A protein minibinder against a twin-arginine signal domain protein: reading an interface one replacement at a time

The target was the twin-arginine translocation signal domain-containing protein from Halarchaeum, and the chain shown may be one domain of it. Twin-arginine signals mark proteins for export across a membrane, usually already folded.

Target sequence: MDRRTLLRGAGTVALAALAGCAGTESAESSLLVASEDFHFDDDGALVVTAVVSNVGDARHGATVVFAPEVNGELVERRIEVELGAHETRAVETTYGDVDEADVSSLELSVSLEDVR

The site posed a mixed chemical problem. Its nonpolar surface was small and scattered: Leu32, Ala34, Val51, Val55 and Ala90. Around it lay the hydroxyls of Ser35, Thr49, Ser53 and Thr88, and the charged side chains of Glu87, Arg89 and Glu92, with His86 close by. Much of this surface was built from strands, whose backbones can also form hydrogen bonds. A binder therefore had to cover small greasy patches without stranding polar groups. The binder was a 73-residue minibinder.

Starting binder sequence: GPEFDVEVENPDDWDVDIVSAERDDDYYRLKVRADPKKGAKDSELRVFLDGKERGTAELDPSFSNYAFIIPVQ

Predicted structure:
């Protein structure tokens, strides 16, 4: 039985870089929000997404706080995550009661709380 | 300078490309697009910096635009 899994990807990018200082790992500096975005799914519902990276060598956790302000109303949601060393994870939540047709303004922020 | 490579589990299920890589202070910000093909299974993506694995993500067919933050050192 062949249990080998082939891992292949595309792309190589070279950058000129300046060396940063190595630091002592702490939980608060190890989890970073790499990106945040929103879209509307096929049913027209608001979906809010965050991508979180653990840049540390240890497992860390946090609460991802989604804070979209829809038509001037803040509709906060919280999702707990734990990420292993160097892991990146996409986290999303769907507001089934927020329909694209009813949205006149949207301002998104995503933050991390209770980083451990 | 730095060389980034990506590898994906089940490579026949995914089109994976490095979209951009930029240095921001003590970190690189790497954007990777992973587009699922029909019937794609959840798969692990691994990111390498200068031949060393420095990042992973579990790819989900419902999400395509990954961003990695990778320490310079």
């Amino acid at each position: 039985m062949d249990r080998r899994t082939l891992l292949r990807g595309a792309g190589t990018v070279a950058l000129a870089a300046l060396a940063g200082c190595a630091g002592t790992e702490s939980a608060e500096s190890s989890l970073l929000v790499a990106s945040e975005d929103f879209h509307f799914d096929d049913d027209g519902a608001l979906v809010v997404t965050a991508v979180v990276s653990n840049v540390g060598d240890a497992r860390h956790g946090a609460t991802v706080v989604f804070a979209p302000e829809v038509n001037g109303e803040l509709v906060e949601r919280r999702i707990e995550v734990e990420l292993g060393a160097h892991e990146t994870r996409a986290v999303e939540t769907t507001y089934g009661d927020v329909d694209e047709a009813d949205v006149s303004s949207l301002e998104l922020s995503v933050s991390l709380e209770d980083v451990r | 300078g730095p060389e980034f490579d990506v590898e994906v589990e089940n490579p026949d299920d995914w089109d994976v490309d490095i979209v951009s890589a930029e240095r921001d202070d003590d970190y690189y910000r790497l954007k990777v697009r992973a587009d699922p093909k029909k019937g794609a299974k959840d798969s692990e993506l691994r990111v390498f910096l200068d031949g060393k694995e420095r990042g992973t993500a579990e790819l989900d067919p419902s999400f395509s635009n990954y961003a990695f933050i990778i320490p310079v050192q």

The structures and the outcomes described here were all computed; nothing was measured. Each mutant was compared with the best design up to that point, the template.

The first mutant combined three replacements in the binder: isoleucine 18 to arginine, threonine 56 to glutamine and phenylalanine 63 to asparagine. Ile18 had no steady contact with the target. Thr56, on strand 5, paired backbone to backbone with target His86 and Thr88, while Phe63, in a loop, covered Thr49, Val51 and Ala90. The mutant ranked far lower in silico, and the template stayed. No trustworthy placement on the target emerged for it. Asparagine's polar side chain was probably a poor substitute for a nonpolar ring over Val51 and Ala90, but the three effects cannot be separated.

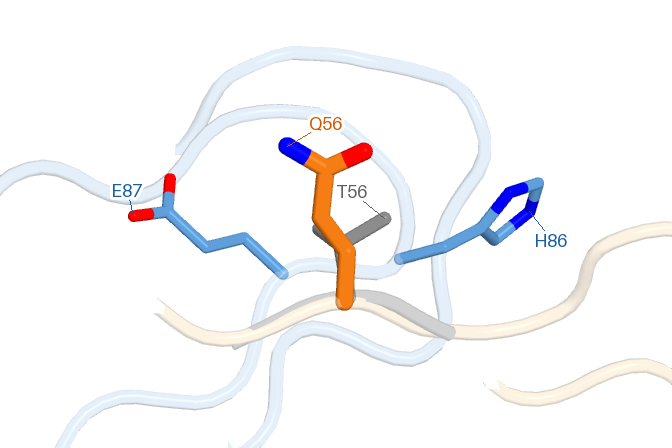
Threonine 56 to glutamine near target His86 and Glu87, with the old side chain gray, the new one orange and the target blue, the mutant laid onto the earlier design's pose. Here and below, any dashes link polar atoms that lie close in one sampled model; only those that persist from model to model count as bonds in the text.

The second mutant carried proline 2 to isoleucine, valine 16 to serine and tyrosine 66 to lysine. Pro2 and Val16 had no steady target contacts; Tyr66, on strand 6, only grazed Ala90. This mutant underperformed the template in silico and was set aside. The binder settled in a different pose, where Ile2 met target Ala10 and Thr12, and neither Ser16 nor Lys66 made steady contact. A nonpolar contact gained at the binder's end evidently did not make up for the rest of the change, though the contacts do not say which replacement mattered.

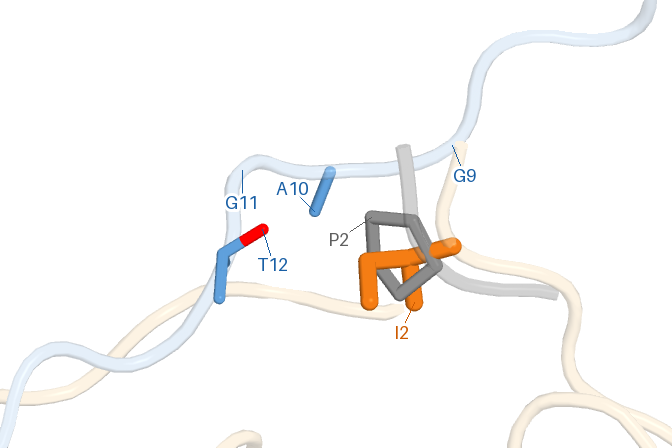
Proline 2 to isoleucine near target Gly9, Ala10, Gly11 and Thr12, with the old binder laid onto the new pose.

Next came a single replacement, phenylalanine 63 to tryptophan. It kept an aromatic side chain over Thr49, Val51 and Ala90, but made it larger. Computed binding went down by a large margin, so Phe63 stayed in the template. The model could not place the mutant with confidence. The likely reason was size: this spot appeared to have room for phenylalanine's ring but not for the larger indole.

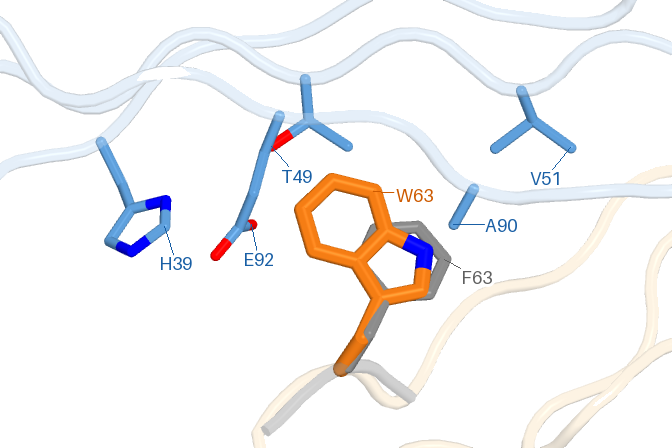
Phenylalanine 63 to tryptophan near target His39, Thr49, Val51, Ala90 and Glu92, with the mutant laid onto the earlier design's pose.

The fourth mutant paired glycine 55 to leucine with alanine 67 to glutamate. Gly55, on strand 5, brushed target His86, and Ala67, on strand 6, sat against target Ala34. The mutant was inferior by the score, and by a wide gap; the template was unchanged. Again no reliable pose was found. Placing a charged glutamate against a small nonpolar alanine was a plausible cause, but the added bulk at position 55 could have contributed just as well.

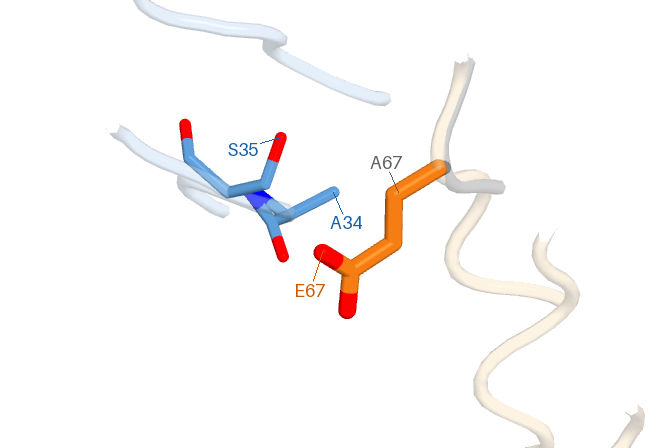
Alanine 67 to glutamate near target Ala34 and Ser35, with the mutant laid onto the earlier design's pose.

Then phenylalanine 4 to tryptophan, aspartate 17 to methionine and asparagine 65 to leucine were tried together. Phe4 and Asp17 lacked steady target contacts, and Asn65 lightly touched Val51. The mutant was expected to hurt binding badly, and the template was kept. Its placement was too uncertain to read new contacts from. With so little contact at these positions beforehand, the interface does not explain the size of the drop.

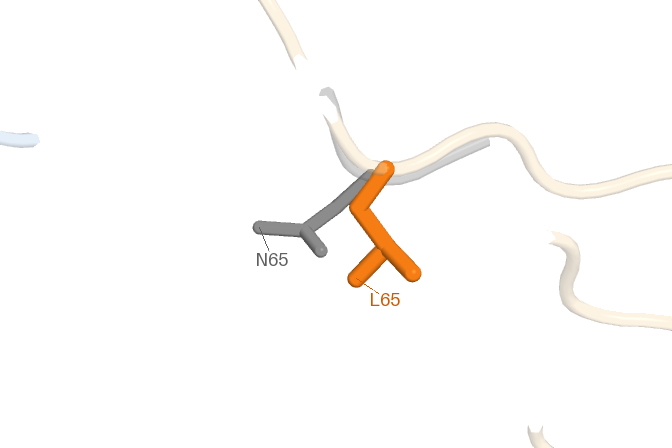
Asparagine 65 to leucine, with no target residue close enough to be drawn and the mutant laid onto the earlier design's pose.

The next mutant held aspartate 5 to glutamate, arginine 23 to leucine and threonine 56 to serine. Asp5 and Arg23 had no steady partners on the target; Thr56 again supplied the backbone pairing with His86 and Thr88. In silico, this mutant ranked far below the template, which stayed in place. Yet Ser56 kept both pairings, and a shifted pose added contacts: Glu5 and the binder's Glu3 formed salt bridges with target Arg8, Leu23 and Pro2 met Val13, and Phe4 paired through its backbone with Gly9. The added contacts do not explain the loss; they show only that more contact did not mean a better prediction.

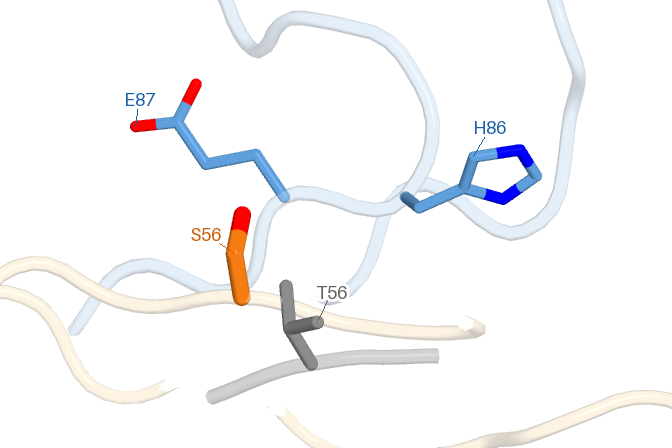
Threonine 56 to serine near target His86 and Glu87.

Phenylalanine 4 to leucine was then tested alone. Phe4, on strand 1, had no steady contact with the target. The mutant ranked lower, and phenylalanine was retained. Leu4 made no steady contact either, although the pose shifted. Since leucine is also nonpolar, the loss of the aromatic ring may have mattered, probably through the binder's own structure.

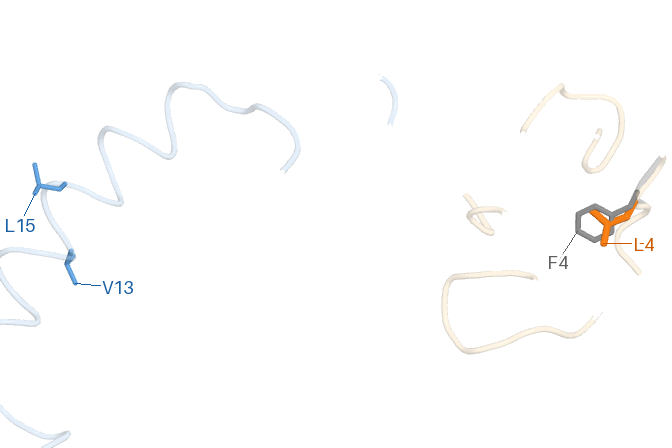
Phenylalanine 4 to leucine near target Val13 and Leu15.

Another mutant joined valine 6 to isoleucine, asparagine 10 to aspartate and phenylalanine 68 to leucine. Neither Val6 nor Asn10 held a steady target contact, while Phe68, on strand 6, lay against Thr88. Computed binding fell sharply, and none of the replacements was carried forward. Leu68 still reached Thr88. In the shifted pose, binder Glu58 gained a backbone pairing with Thr88 and a salt bridge with Arg89, but also came near the like charge of Glu87. That repulsion may have offset some of the gain, though it is unlikely to be the whole story.

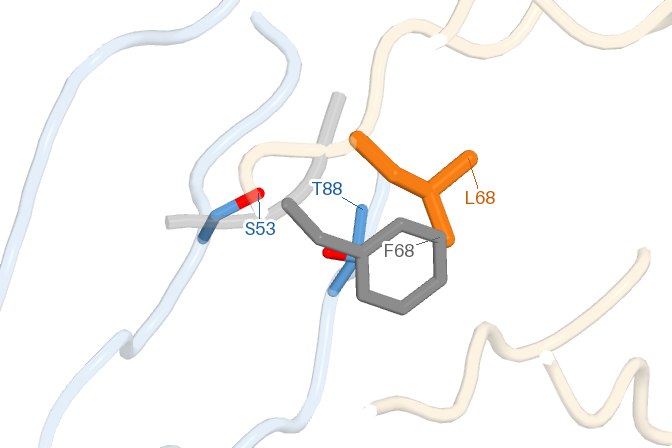
Phenylalanine 68 to leucine near target Ser53 and Thr88.

Three conservative replacements followed: aspartate 17 to asparagine, glutamate 22 to aspartate and arginine 29 to lysine. Asp17 and Glu22 made no steady target contacts, and Arg29, on strand 3, just touched Val33 and Ala34. Computed binding was essentially level with the template, which was left as it was. Lys29 lost the light touch, while Ile69 gained contact with Ser53 in a slightly different pose. Lysine preserved the positive charge at 29, which may be why the set was tolerated.

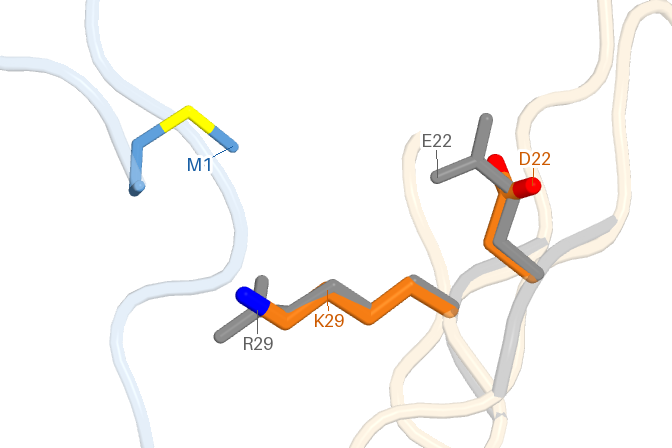
Arginine 29 to lysine and glutamate 22 to aspartate near target Met1, with the old binder laid onto the new pose.

The following mutant combined glutamate 7 to leucine with arginine 54 to glutamine. Glu7 had no steady target contact; Arg54, on strand 5, skimmed His86. The pair underperformed by a large margin in silico, and both original residues remained. Gln54 still skimmed His86, Leu7 stayed out of contact, and Ile69 again picked up Ser53 as the pose moved. These contacts give no clear reason for so large a fall.

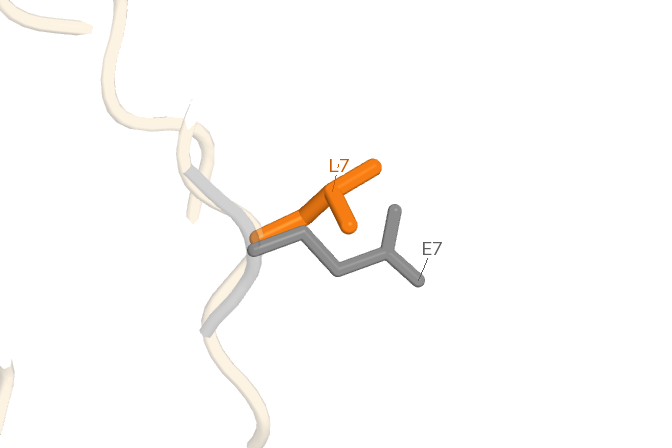
Glutamate 7 to leucine, with no target residue close enough to be drawn and the old binder laid onto the new pose.

Attention then turned to isoleucine 69 to glutamate, by itself. Ile69, on strand 6, covered Leu32, Ala34 and Val55, and its backbone hydrogen-bonded to Ser53. The replacement was expected to hurt binding severely, so isoleucine stayed. No dependable pose remained. A negative charge was probably a poor match for this nonpolar group of target residues.

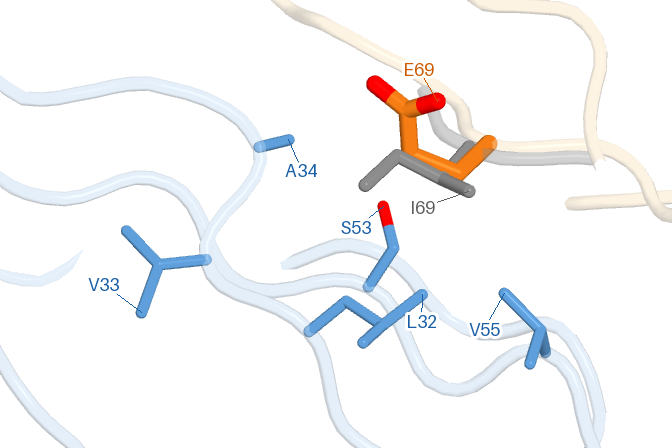
Isoleucine 69 to glutamate near target Leu32, Val33, Ala34, Ser53 and Val55, with the mutant laid onto the earlier design's pose.

Next, glutamate 58 to leucine was combined with glutamine 73 to asparagine. Glu58, at the end of strand 5, only grazed Thr88, and Gln73 touched nothing steadily. This mutant outperformed the template in silico and replaced it, so Leu58 and Asn73 were carried forward. Leu58 grazed Thr88 much as glutamate had, and Asn73 remained free. The contacts therefore do not reveal the source of the gain, and neither replacement can claim it alone.

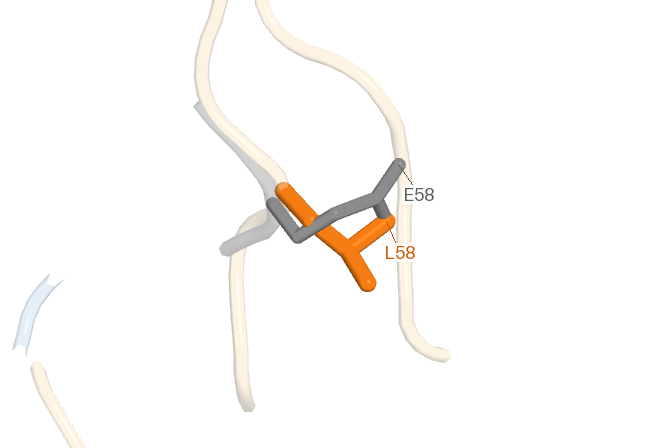
Glutamate 58 to leucine, with no target residue close enough to be drawn.

On this new template, arginine 29 to isoleucine was paired with phenylalanine 63 to serine. Arg29 now used its side chain to hydrogen-bond to the backbone of Ala34, and Phe63 still covered Thr49, Val51 and Ala90. The double mutant ranked far lower, and the template held. Its pose could not be trusted. Serine is small and polar, so it probably left the nonpolar surface beneath position 63 uncovered; isoleucine, for its part, could not supply arginine's side-chain hydrogen bond.

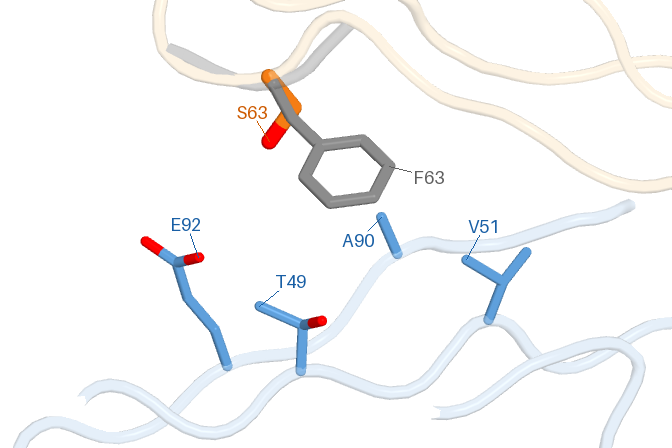
Phenylalanine 63 to serine near target Thr49, Val51, Ala90 and Glu92, with the mutant laid onto the earlier design's pose.

Arginine 54 to asparagine and threonine 56 to valine came as another pair. Arg54 grazed His86, and Thr56 kept its backbone pairing with His86 and Thr88. By the score the mutant was much inferior, and it was not adopted. Val56 preserved the pairing and also pressed against Glu87, while Asn54 still grazed His86. A nonpolar valine beside a charged glutamate was a likely mismatch, although the change at 54 came with it.

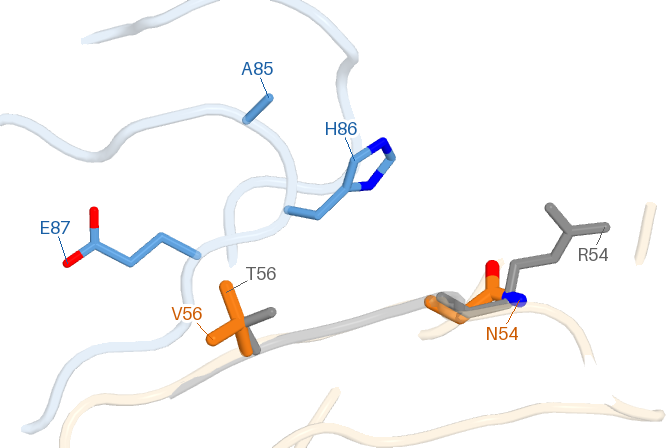
Threonine 56 to valine and arginine 54 to asparagine near target Ala85, His86 and Glu87, with the old binder laid onto the new pose.

Position 4 was then revisited with phenylalanine 4 to tyrosine alone. Phe4 still had no steady target contact. The mutant was superior by the score, and Tyr4 entered the template. It made no steady contact with the target, and Arg29 even lost its hydrogen bond to Ala34. The benefit probably arose within the binder, since tyrosine keeps the aromatic ring that leucine lacked.

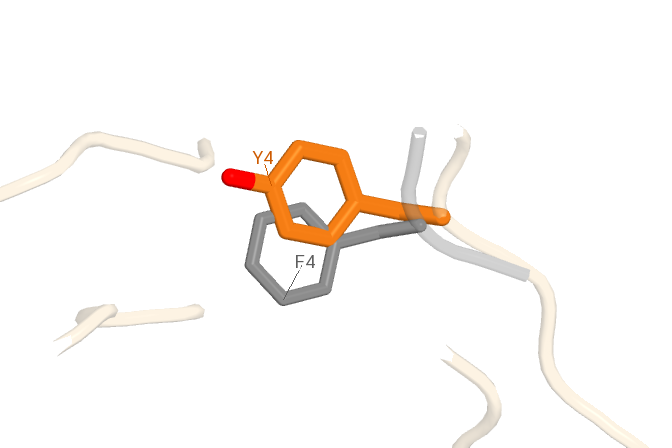
Phenylalanine 4 to tyrosine, with no target residue close enough to be drawn.

With Tyr4 in place, leucine 49 to isoleucine, aspartate 60 to glutamate and phenylalanine 68 to methionine were introduced together. Leu49 and Asp60 had no steady target contacts; Phe68 lay against Thr88. The mutant ranked higher, and all three replacements were carried forward. Met68 kept the contact with Thr88, and Glu60 brushed Ala90. Elsewhere, the backbone of Arg54 bonded to His86, Leu58 paired with Thr88 through its backbone, and Pro71 reached His86. This fuller backbone pairing may underlie the predicted gain, but it cannot be assigned to one replacement.

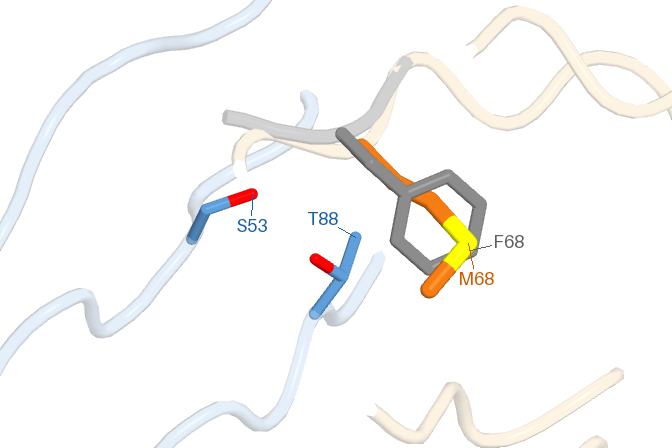
Phenylalanine 68 to methionine near target Ser53 and Thr88.

Isoleucine 69 to asparagine was next, again alone. In this template Ile69 covered Leu32, Ala34, Ser53 and Val55, with its backbone bonded to Ser53. Computed binding went down, and isoleucine was kept. Asn69 held on to Leu32 and the backbone bond, but lost contact with Ala34, Ser53 and Val55. The polar amide probably suited this patch less well than isoleucine's nonpolar side chain.

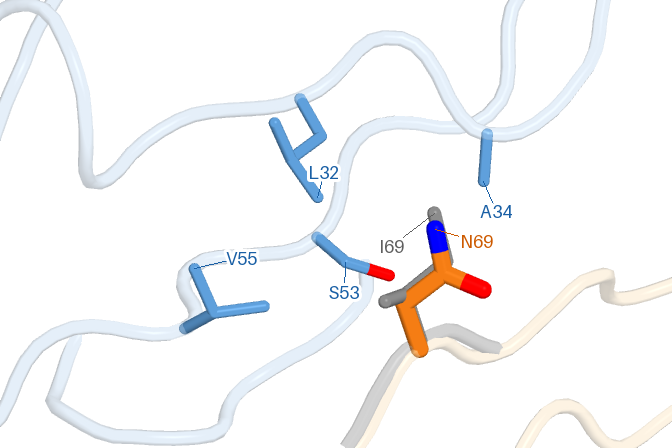
Isoleucine 69 to asparagine near target Leu32, Ala34, Ser53 and Val55.

One more mutant changed three neighbors on strand 5: glycine 55 to leucine, threonine 56 to isoleucine and alanine 57 to methionine. Gly55 touched His86 lightly, Thr56 paired with His86 and Thr88, and Ala57 sat against Thr88. The mutant ranked far below the template in silico and was dropped. No confident placement survived. All three new side chains were larger than or as nonpolar as anything this strand had carried there, and crowding was a reasonable suspect, without showing which one was to blame.

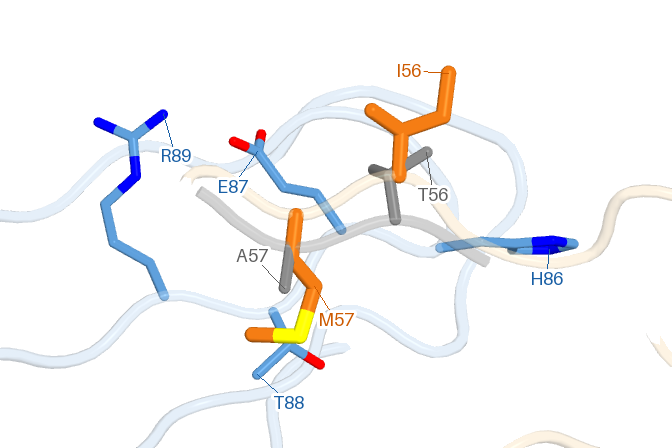
Threonine 56 to isoleucine and alanine 57 to methionine near target His86, Glu87, Thr88 and Arg89, with the mutant laid onto the earlier design's pose.

The best design overall was therefore the template carrying Tyr4, Ile49, Leu58, Glu60, Met68 and Asn73. It ranked far above the starting binder, and its predicted interface was confident.

Final binder sequence: GPEYDVEVENPDDWDVDIVSAERDDDYYRLKVRADPKKGAKDSELRVFIDGKERGTALLEPSFSNYAMIIPVN

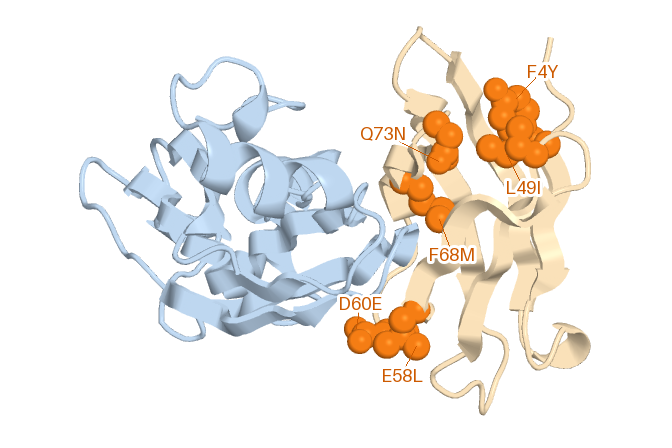
The whole final complex, with the target pale blue, the binder pale orange and the side chains that differ from the start shown as orange spheres.

What, then, did this target want from a binder? The predictions favored a nonpolar side chain at 69, over Leu32, Ala34 and Val55: isoleucine outranked both asparagine and glutamate in single replacements. They also favored phenylalanine at 63, over Thr49, Val51 and Ala90. Tryptophan alone was much worse, and asparagine and serine fell in combinations. Strand 5 appeared to work largely through its backbone, meeting His86 and Thr88. There the predictions favored keeping Gly55, Thr56 and Ala57, although every test of these three came in company. Retaining the pairing was not enough, since the serine and valine mutants at 56 kept it and still ranked far lower.

Small Ala67 suited Ala34, and glutamate there is best avoided, with the caution that it was tested alongside a change at 55. At 68, methionine belonged to a favorable set and leucine to an unfavorable one, so neither is settled. Leu58 likewise came with a partner. Tyr27 against Leu32 and Val55, and Pro71 against Val55 and His86, were never varied; their contacts argue for keeping them, but no comparison tested them. Finally, position 4 showed that a residue without steady target contact can still matter: tyrosine ranked above phenylalanine, and phenylalanine above leucine. The predictions favored fitting the small nonpolar patches closely, preserving the strand pairing, and keeping charge and excess bulk out of both.